Client: The target is the MIP18 family-like domain-containing protein from Thermogemmatispora: MMTSTERLMQALAEVQDPELSISIVDMGLVQRLQEQEGQVTVELTLTSTGCPCADWIREDIEQRLLAEPGVREVKVVFSWERPWTPQRLTLRGRHALRQLGYALES

The starting minibinder is: GPRRRPDMKTVIIPIESKDPEEVLRRIEEKFREVKKEVPDLYIRILPGDGGRALLVIHVTKADEEKSLRGMEEFERWVEKLLEEARQ

Predicted complex (target, then binder):
């Protein structure tokens, strides 16, 4: 039986970075996911500023999570406190980026 | 439900250089110049290991000739910069 957080994380994994078409979970963009009494907060690492793609990601997250049972409200927060690093990538994310020419140690 | 695809095109350039700070500085400076003429052009830099990075270039109006040409010209400029930086 999956927990509420596990179910919400699986839902987030369906949301893609629109420039790369890689799951935001696989990209390591999700820093924190919290749920309390139907309110879900998602904290994302910023990878750029001023790009309209951030608005698309926010909207996609909101739409996807509001479709989950028990979710009443979604808040998406972008954060600068912990910059993105390649160690945040999942194995699937690493494989996808390597196919695009990204150089990583194995 | 079905939704319209964005008219976005993305080009991805791996960056490897002996002086990555200088290369990235020049890329950002050039980008600011090109952005004035091609306002729907964007860049994103994903830092990697050992002075390597991934430069993501995209336009949001890829059905417009000016946007496509602007992106292609910027891409070629970056590739030339990277070739010069390898020396």
């Amino acid at each position: 039986m999956m927990t509420s957080t596990e179910r919400l994380m699986q839902a987030l994994a369906e949301v893609q970075d629109p420039e790369l078409s890689i799951s935001i979970v696989d990209m390591g963009l999700v820093q924190r996911l919290q749920e309390q009494e139907g309110q879900v907060t998602v904290e994302l690492t910023l990878t750029s500023t001023g790009c309209p793609c951030a608005d698309w990601i926010r909207e996609d997250i909101e739409q996807r999570l509001l479709a989950e049972p028990g979710v009443r409200e979604v808040k998406v927060v972008f954060s600068w406190e912990r910059p993105w690093t390649p160690q945040r990538l999942t194995l699937r994310g690493r494989h996808a980026l390597r196919q695009l020419g990204y150089a990583l140690e194995s | 439900g079905p939704r319209r695809r964005p008219d976005m095109k993305t080009v991805i350039i791996p960056i490897e250089s002996k002086d990555p700070e200088e290369v990235l500085r020049r890329i950002e400076e050039k980008f600011r110049e090109v952005k004035k003429e091609v306002p729907d052009l964007y860049i994103r830099i994903l830092p990697g290991d050992g002075g390597r990075a991934l430069l993501v270039i995209h336009v949001t109006k890829a059905d417009e000739e000016k946007s496509l040409r602007g992106m292609e010209e910027f891409e070629r400029w970056v590739e030339k910069l990277l070739e010069e930086a390898r020396q």

Consultant: All structures and binding outcomes here are predictions from modeled complexes, not measurements.

Client: Binder Arg3 forms a salt bridge with target Asp60, and Pro14 rests against target Gly101. Do you estimate that histidine in place of Arg3, with glycine in place of Pro14, strengthens, weakens or preserves binding?

Consultant: Preserves it, by this estimate. His3 only grazes target Gln63 and Gly14 has no lasting contact, so neither original contact seems essential. The starting design remains our reference, the best so far.

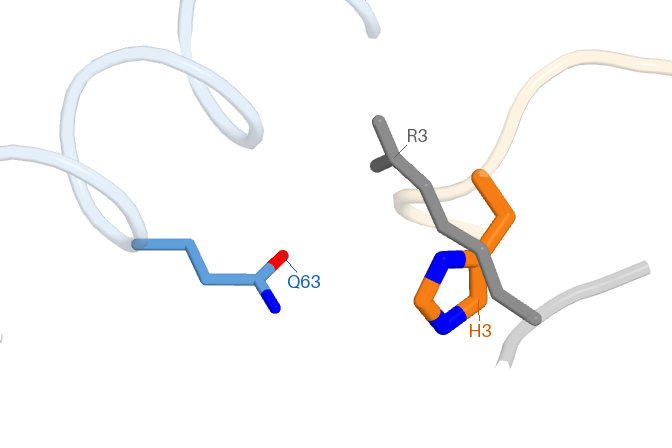
Histidine in place of Arg3 near target Gln63, with the old binder overlaid on the new pose, the old side chain gray, the new orange and target residues blue. These views use one predicted model apiece and draw its polar contacts as dashes; the text counts only contacts that most of the models share.

Client: Binder Leu46 touches target Trp84, Gly48 brushes target Pro86 and Tyr102, and Leu54 meets that same tyrosine. Suppose we had alanine in place of Leu46 and isoleucine in place of both Gly48 and Leu54. Would it bind more poorly?

Consultant: Yes, it is predicted to, and no reliable pose emerges. Shortening Leu46 may sacrifice hydrophobic contact, but either isoleucine could also be responsible.

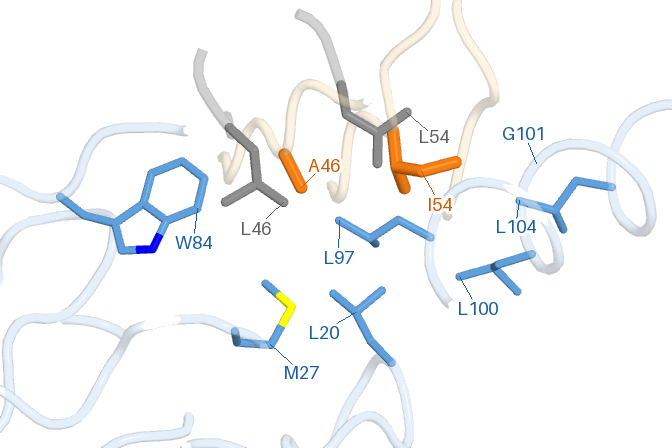
Alanine in place of Leu46 and isoleucine in place of Leu54, near target Trp84, Leu97 and Leu100.

Client: Does tyrosine in place of Pro14, with methionine in place of Leu46, leave binding intact? Those residues touch target Gly101 and Trp84, respectively.

Consultant: No, it impairs predicted binding, and the binder's placement becomes uncertain. Methionine is hydrophobic too, so shape may matter at 46, unless the bulky tyrosine is the problem.

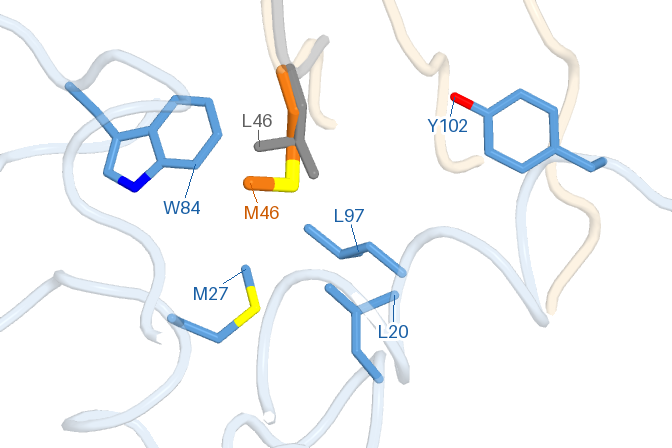
Methionine in place of Leu46, near target Trp84, Leu97 and Tyr102.

Client: Binder Arg52 lies against target Ala103. Before I order lysine in place of Arg52, does it hurt binding?

Consultant: No, it is predicted to be essentially neutral. Lysine keeps that contact, presumably because it is also long and positive. The reference stays.

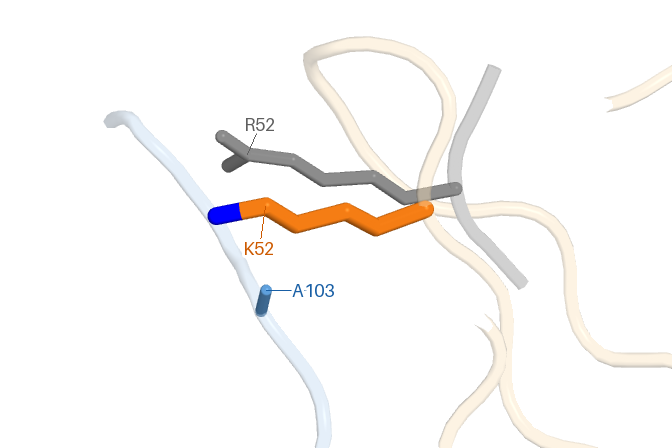
Lysine in place of Arg52, beside target Ala103.

Client: Binder Tyr42 covers target Cys51 and Pro52. Arg44 forms salt bridges with target Asp17 and Glu19, hydrogen-bonds to Thr47 and touches Ser48. What is your estimate for serine in place of Tyr42, lysine in place of Arg44 and phenylalanine in place of Leu46, the neighbor of target Trp84?

Consultant: Binding weakens, by this estimate, with no dependable pose. Serine lacks the ring, lysine cannot reproduce arginine's spread of hydrogen bonds, and phenylalanine is bulkier than leucine. Any of these could contribute.

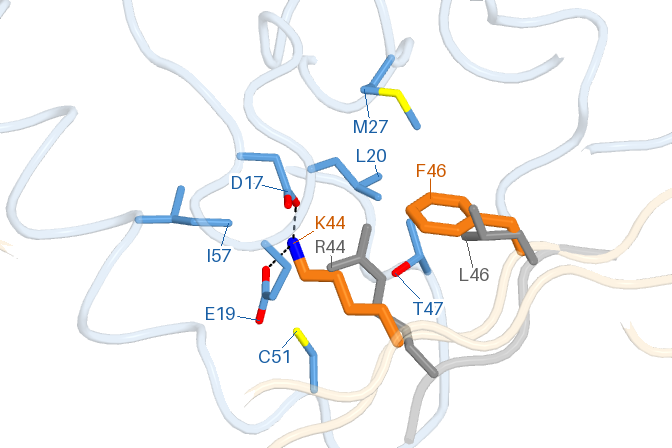
Lysine in place of Arg44 and phenylalanine in place of Leu46, near target Asp17, Glu19 and Thr47.

Client: Binder Arg3 pairs with target Asp60, Asp49 sits near the like-charged target Glu105, and His58 hydrogen-bonds to target Glu19 and touches Cys53. Suppose we had serine in place of Arg3, alanine in place of Asp49 and methionine in place of His58. Would binding be poorer?

Consultant: No, it is predicted to be far better, and this becomes the reference. Ser3 has no stable contact, but binder Arg5 now pairs with target Asp60. Ala49 makes a backbone-to-backbone hydrogen bond with target Ala103 and touches Leu104 and Glu105. Met58 nestles against target Glu19, Pro52 and Trp56. Methionine plausibly suits those proline and tryptophan rings, but no substitution can be credited alone.

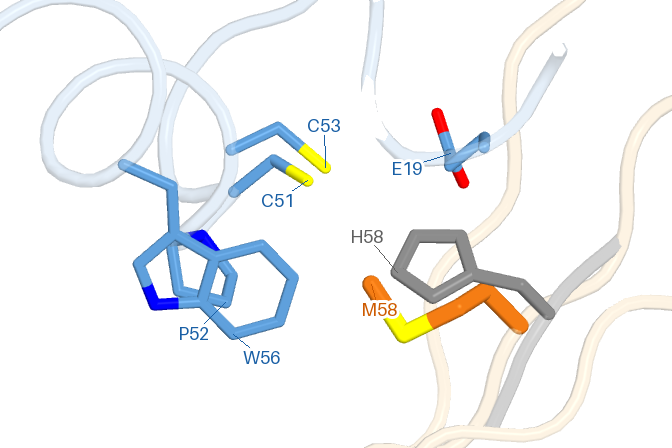
Methionine in place of His58, near target Glu19, Pro52 and Trp56.

Client: Binder Lys30, in the first helix, has no consistent target contact. Does arginine in place of Lys30 leave binding intact?

Consultant: Yes, essentially untouched in the prediction. Arginine keeps the charge and also stays clear of the target. We keep the reference.

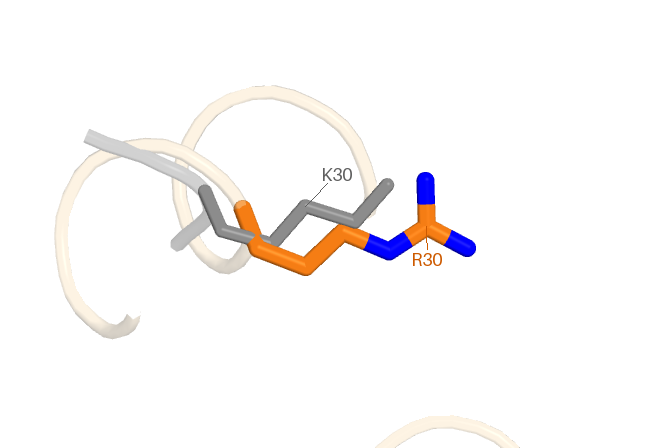
Arginine in place of Lys30, with no target residue close enough to draw.

Client: Binder Val56, on the third strand, touches target Glu19. Before threonine in place of Val56 goes on the order sheet, does it hurt?

Consultant: No, it helps predicted binding, and this variant is the new reference. Thr56 hydrogen-bonds to target Glu19, while binder Thr10 gains contact with that glutamate and Leu46 with target Leu97. Threonine keeps valine's strand-friendly branched shape, and its hydroxyl likely suits a carboxylate better than a methyl does.

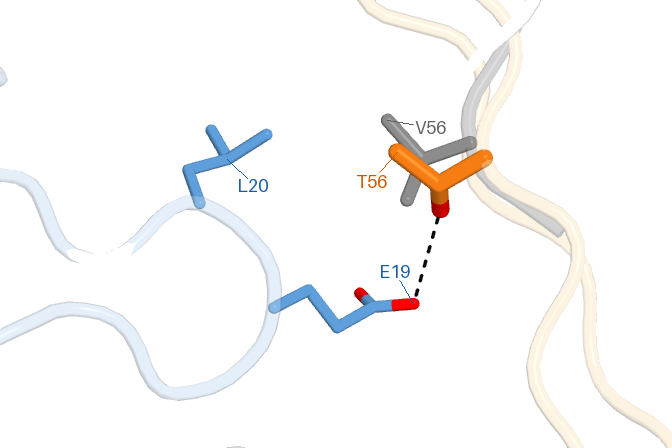
Threonine in place of Val56, beside target Glu19 and Leu20.

Client: Binder Arg4 now pairs with target Glu59 and Asp60, Tyr42 covers target Gly50, Cys51 and Pro52, and Leu46 sits among target Thr47, Trp84, Leu97 and Tyr102. How do you estimate serine in place of Arg4, glutamine in place of Tyr42 and tyrosine in place of Leu46?

Consultant: They weaken binding greatly, by this estimate, leaving no trustworthy pose. Lost charge pairing, a missing ring at 42 and crowding at 46 are all plausible causes.

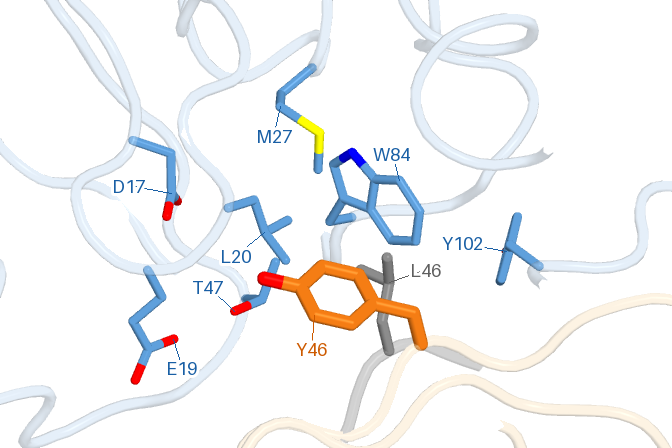
Tyrosine in place of Leu46, near target Thr47, Trp84 and Tyr102.

Client: Next to Leu46 and its pocket, binder Pro47 makes a backbone hydrogen bond to target Tyr102. Suppose lysine were in place of both. Would binding be poorer?

Consultant: Yes, far poorer in the prediction, with no settled arrangement. Lys46 would bring charge into largely hydrophobic surroundings, and losing proline may loosen the loop.

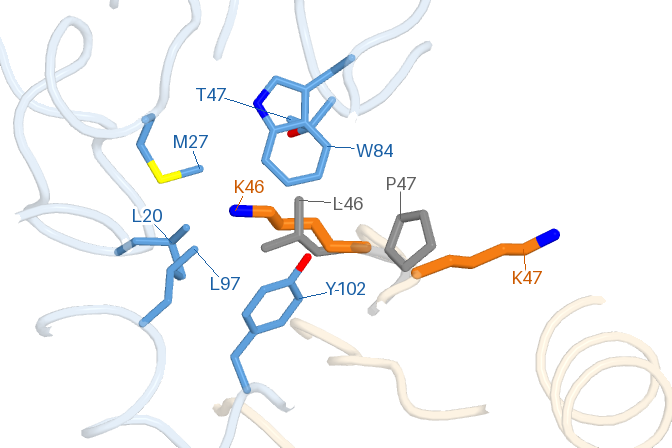
Lysine in place of Leu46 and Pro47, overlaid on the earlier pose near target Trp84, Leu97 and Tyr102.

Client: Does glycine in place of the pocket residue Leu46, with lysine in place of Arg52 beside target Ala103, leave binding intact?

Consultant: No, predicted binding is severely impaired and the pose is unresolved. Lys52 alone was neutral in the starting design, so suspicion falls on glycine, which would empty the pocket and could destabilize the strand.

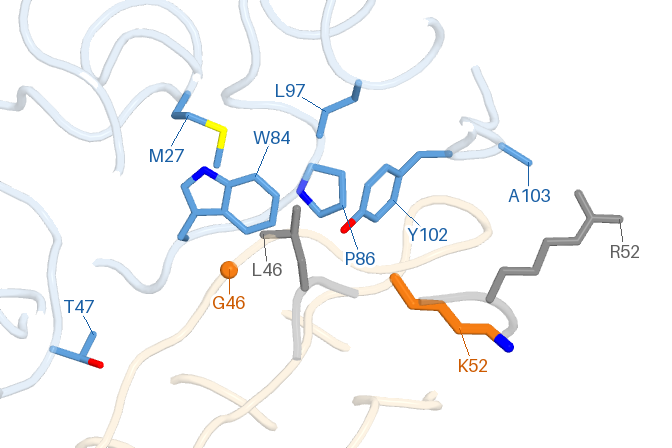
Glycine in place of Leu46 and lysine in place of Arg52, near target Trp84, Leu97 and Ala103.

Client: Binder Arg5 touches target Trp56 and pairs with Asp60, Ile45 skims target Thr47, and Arg52 meets target Ala103. Before I order glutamate in place of Arg5, leucine in place of Ile45 and proline in place of Arg52, do they hurt?

Consultant: Yes, predicted binding suffers badly. The new residues keep the neighboring contacts, but the salt bridge disappears, and binder Ala49 trades its links to target Ala103 and Leu104 for Pro86. Reversing a charge near an acidic patch may be costly, as may proline's constraint on the loop.

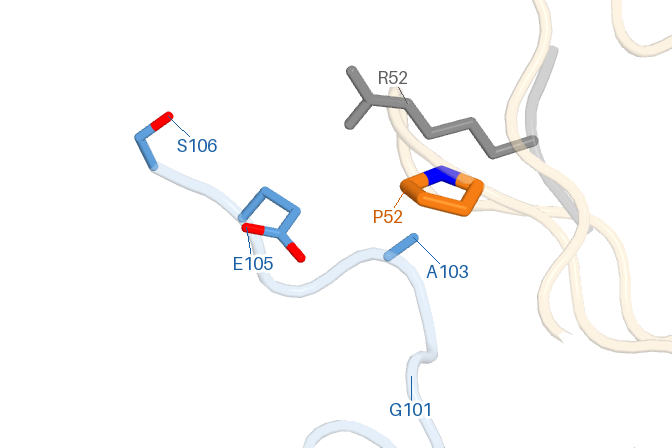
Proline in place of Arg52, near target Gly101, Ala103 and Glu105.

Client: Binder Ala49 has its backbone bond to target Ala103 and touches Leu104 and Glu105. What is your estimate for glutamate in place of Ala49?

Consultant: Binding is preserved, by this estimate, so the reference stands. Glu49 sits near the like charge of target Glu105 but hydrogen-bonds to its backbone, perhaps compensating. This also cautions against attributing the earlier large gain simply to removing Asp49's charge.

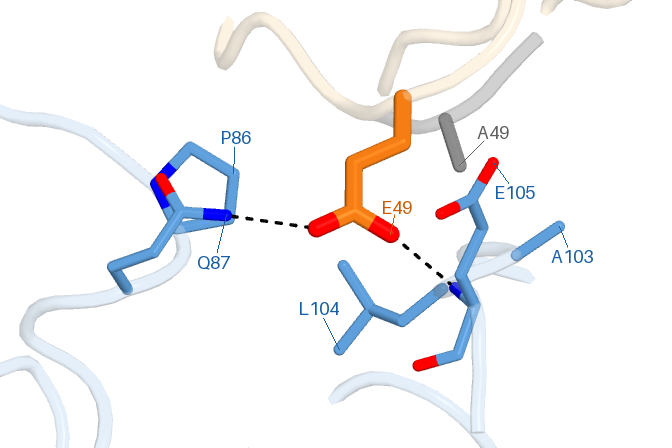
Glutamate in place of Ala49, near target Ala103, Leu104 and Glu105.

Client: Binder Met8 leans on target Trp56. Suppose we had histidine in place of Met8 and lysine in place of Leu46, in the pocket by target Trp84. Would binding be poorer?

Consultant: Yes, it is expected to be much poorer, without a credible pose. Pro47 is retained this time, which points further toward the lysine, though histidine may contribute.

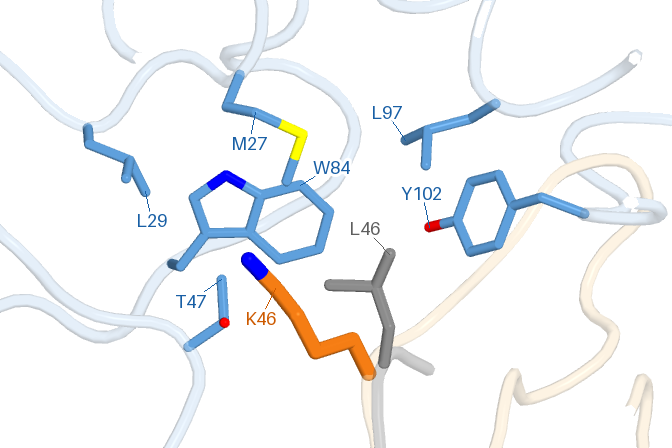
Lysine in place of Leu46, overlaid on the earlier pose near target Trp84, Leu97 and Tyr102.

Client: Does proline in place of Arg4, the partner of target Glu59 and Asp60, leave binding intact alongside lysine in place of Leu46 in that pocket?

Consultant: No, predicted binding falls sharply, and the placement is again doubtful. Lys46 has now fared badly with three different companions, suggesting that the pocket disfavors charge.

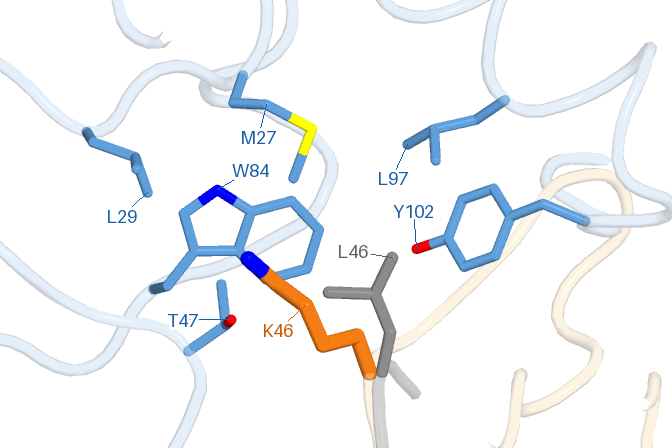
Lysine in place of Leu46, superimposed on the earlier pose beside target Met27, Trp84 and Leu97.

Client: Binder Ile12 touches target Leu100, and Ala49 lies along target Ala103 to Glu105. Before I order leucine in place of Ile12 and proline in place of Ala49, do they hurt?

Consultant: No, they are predicted to be about neutral, and the reference is unchanged. Leu12 keeps the hydrophobic contact. Pro49 touches the same stretch but cannot donate a backbone hydrogen bond, so that bond appears dispensable.

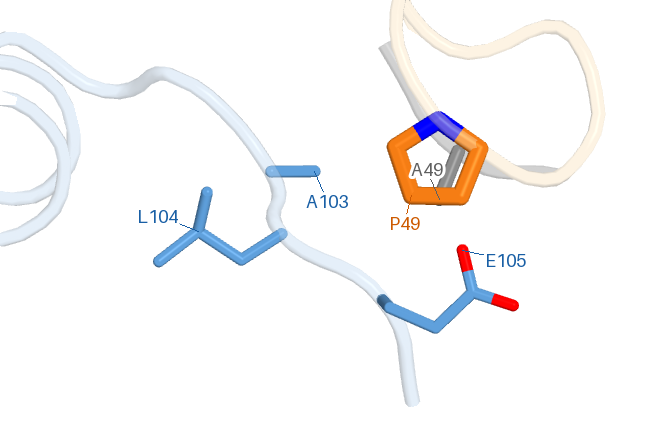
Proline in place of Ala49, beside target Ala103, Leu104 and Glu105.

Client: Binder Arg44 engages target Asp17, Glu19, Thr47 and Ser48, while Arg52 touches target Ala103. How do you estimate alanine in place of Arg44 with leucine in place of Arg52?

Consultant: Binding weakens greatly, by this estimate, and no convincing pose remains. Alanine cannot supply Arg44's salt bridges or side-chain hydrogen bond, the likelier cause, although Leu52 is not tested separately.

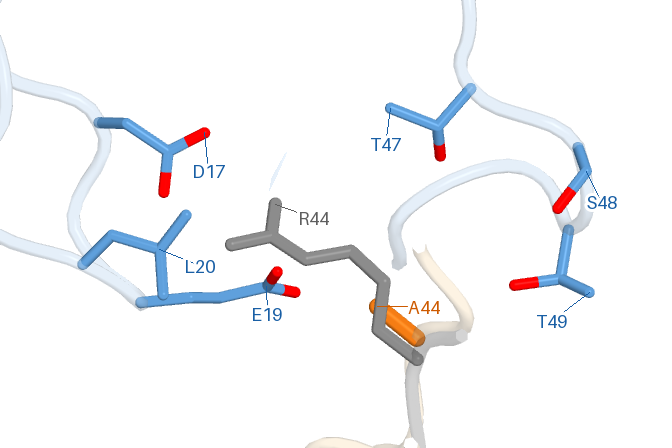
Alanine in place of Arg44, near target Asp17, Glu19 and Thr47.

Client: Binder Pro47 bonds through its backbone to target Tyr102, and Leu54 touches target Leu100 and Tyr102. Suppose we had aspartate in place of Pro47 and tyrosine in place of Leu54. Would binding be poorer?

Consultant: Yes, far poorer as modeled, with no clear docking position. Aspartate puts charge beside a hydrophobic patch, and tyrosine may be too large. Either could be responsible.

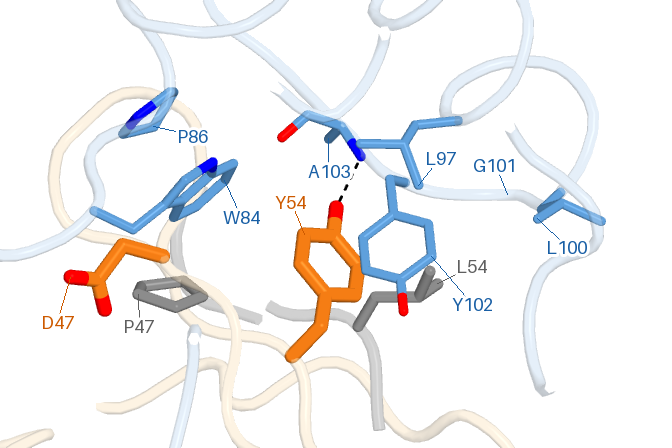
Aspartate in place of Pro47 and tyrosine in place of Leu54, near target Trp84, Leu100 and Tyr102.

Client: Binder Thr10 touches target Glu19, and Ala49 adjoins target Ala103 to Glu105. Does valine in place of Thr10, with leucine in place of Ala49, leave binding intact?

Consultant: Yes, and predicted binding improves, making this the reference. Val10 still touches target Glu19, though binder Met58 no longer does. Leu49 shifts to target Pro86, while binder Arg52 hydrogen-bonds to the backbone of target Gly101 and Ala103. Nonpolar contact and a reseated loop may help, but valine's share cannot be separated.

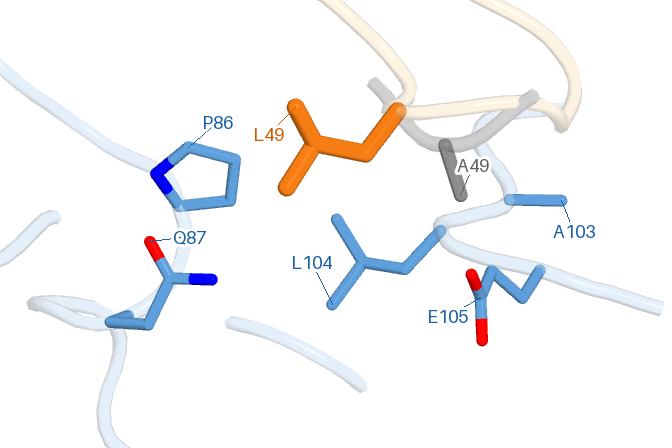
Leucine in place of Ala49, near target Pro86, Ala103 and Glu105.

Client: Which design is best overall?

Consultant: That last variant, which has a confidently modeled interface and far better predicted binding than the start. It carries forward Ser3, Val10, Leu49, Thr56 and Met58: GPSRRPDMKVVIIPIESKDPEEVLRRIEEKFREVKKEVPDLYIRILPGLGGRALLTIMVTKADEEKSLRGMEEFERWVEKLLEEARQ

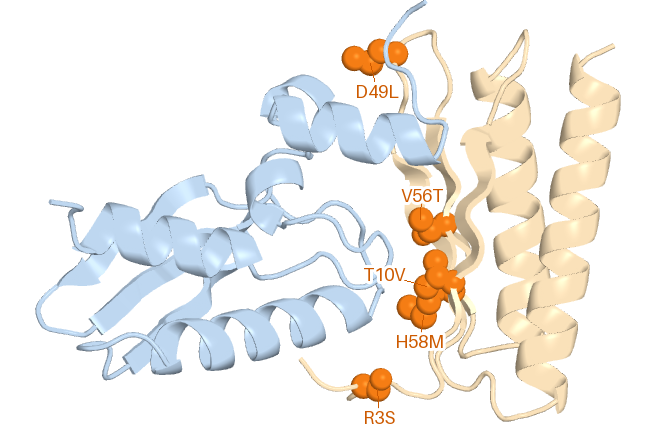
The final complex, with the target pale blue, the binder pale orange and side chains differing from the start as orange spheres.

Client: What does this target want from a binder?

Consultant: The predictions favor polar partners for its acidic loop: binder Arg44 reaching target Asp17 and Glu19, and Thr56 offering a hydroxyl to Glu19, the only gain traced to a single substitution.

They also favor binder Leu46 among target Trp84, Leu97 and Tyr102, supported by Pro47 and by aliphatic residues at 12 and 54 near target Leu100. Binder Tyr42 and Met58 provide aromatic and nonpolar cover around target Pro52 and Trp56, and the arginines at 4 and 5 suit the area around target Asp60. Binder position 52 accepts arginine or lysine, while 3 and 49 appear tolerant, with leucine at 49 in the best design.

The predictions argue against replacing binder Leu46, especially with lysine or glycine, and against giving up Tyr42, Arg44, Pro47, Leu54 or the positive charges at 4 and 5. Those warnings all come from combined substitutions, with the most consistent evidence at Leu46.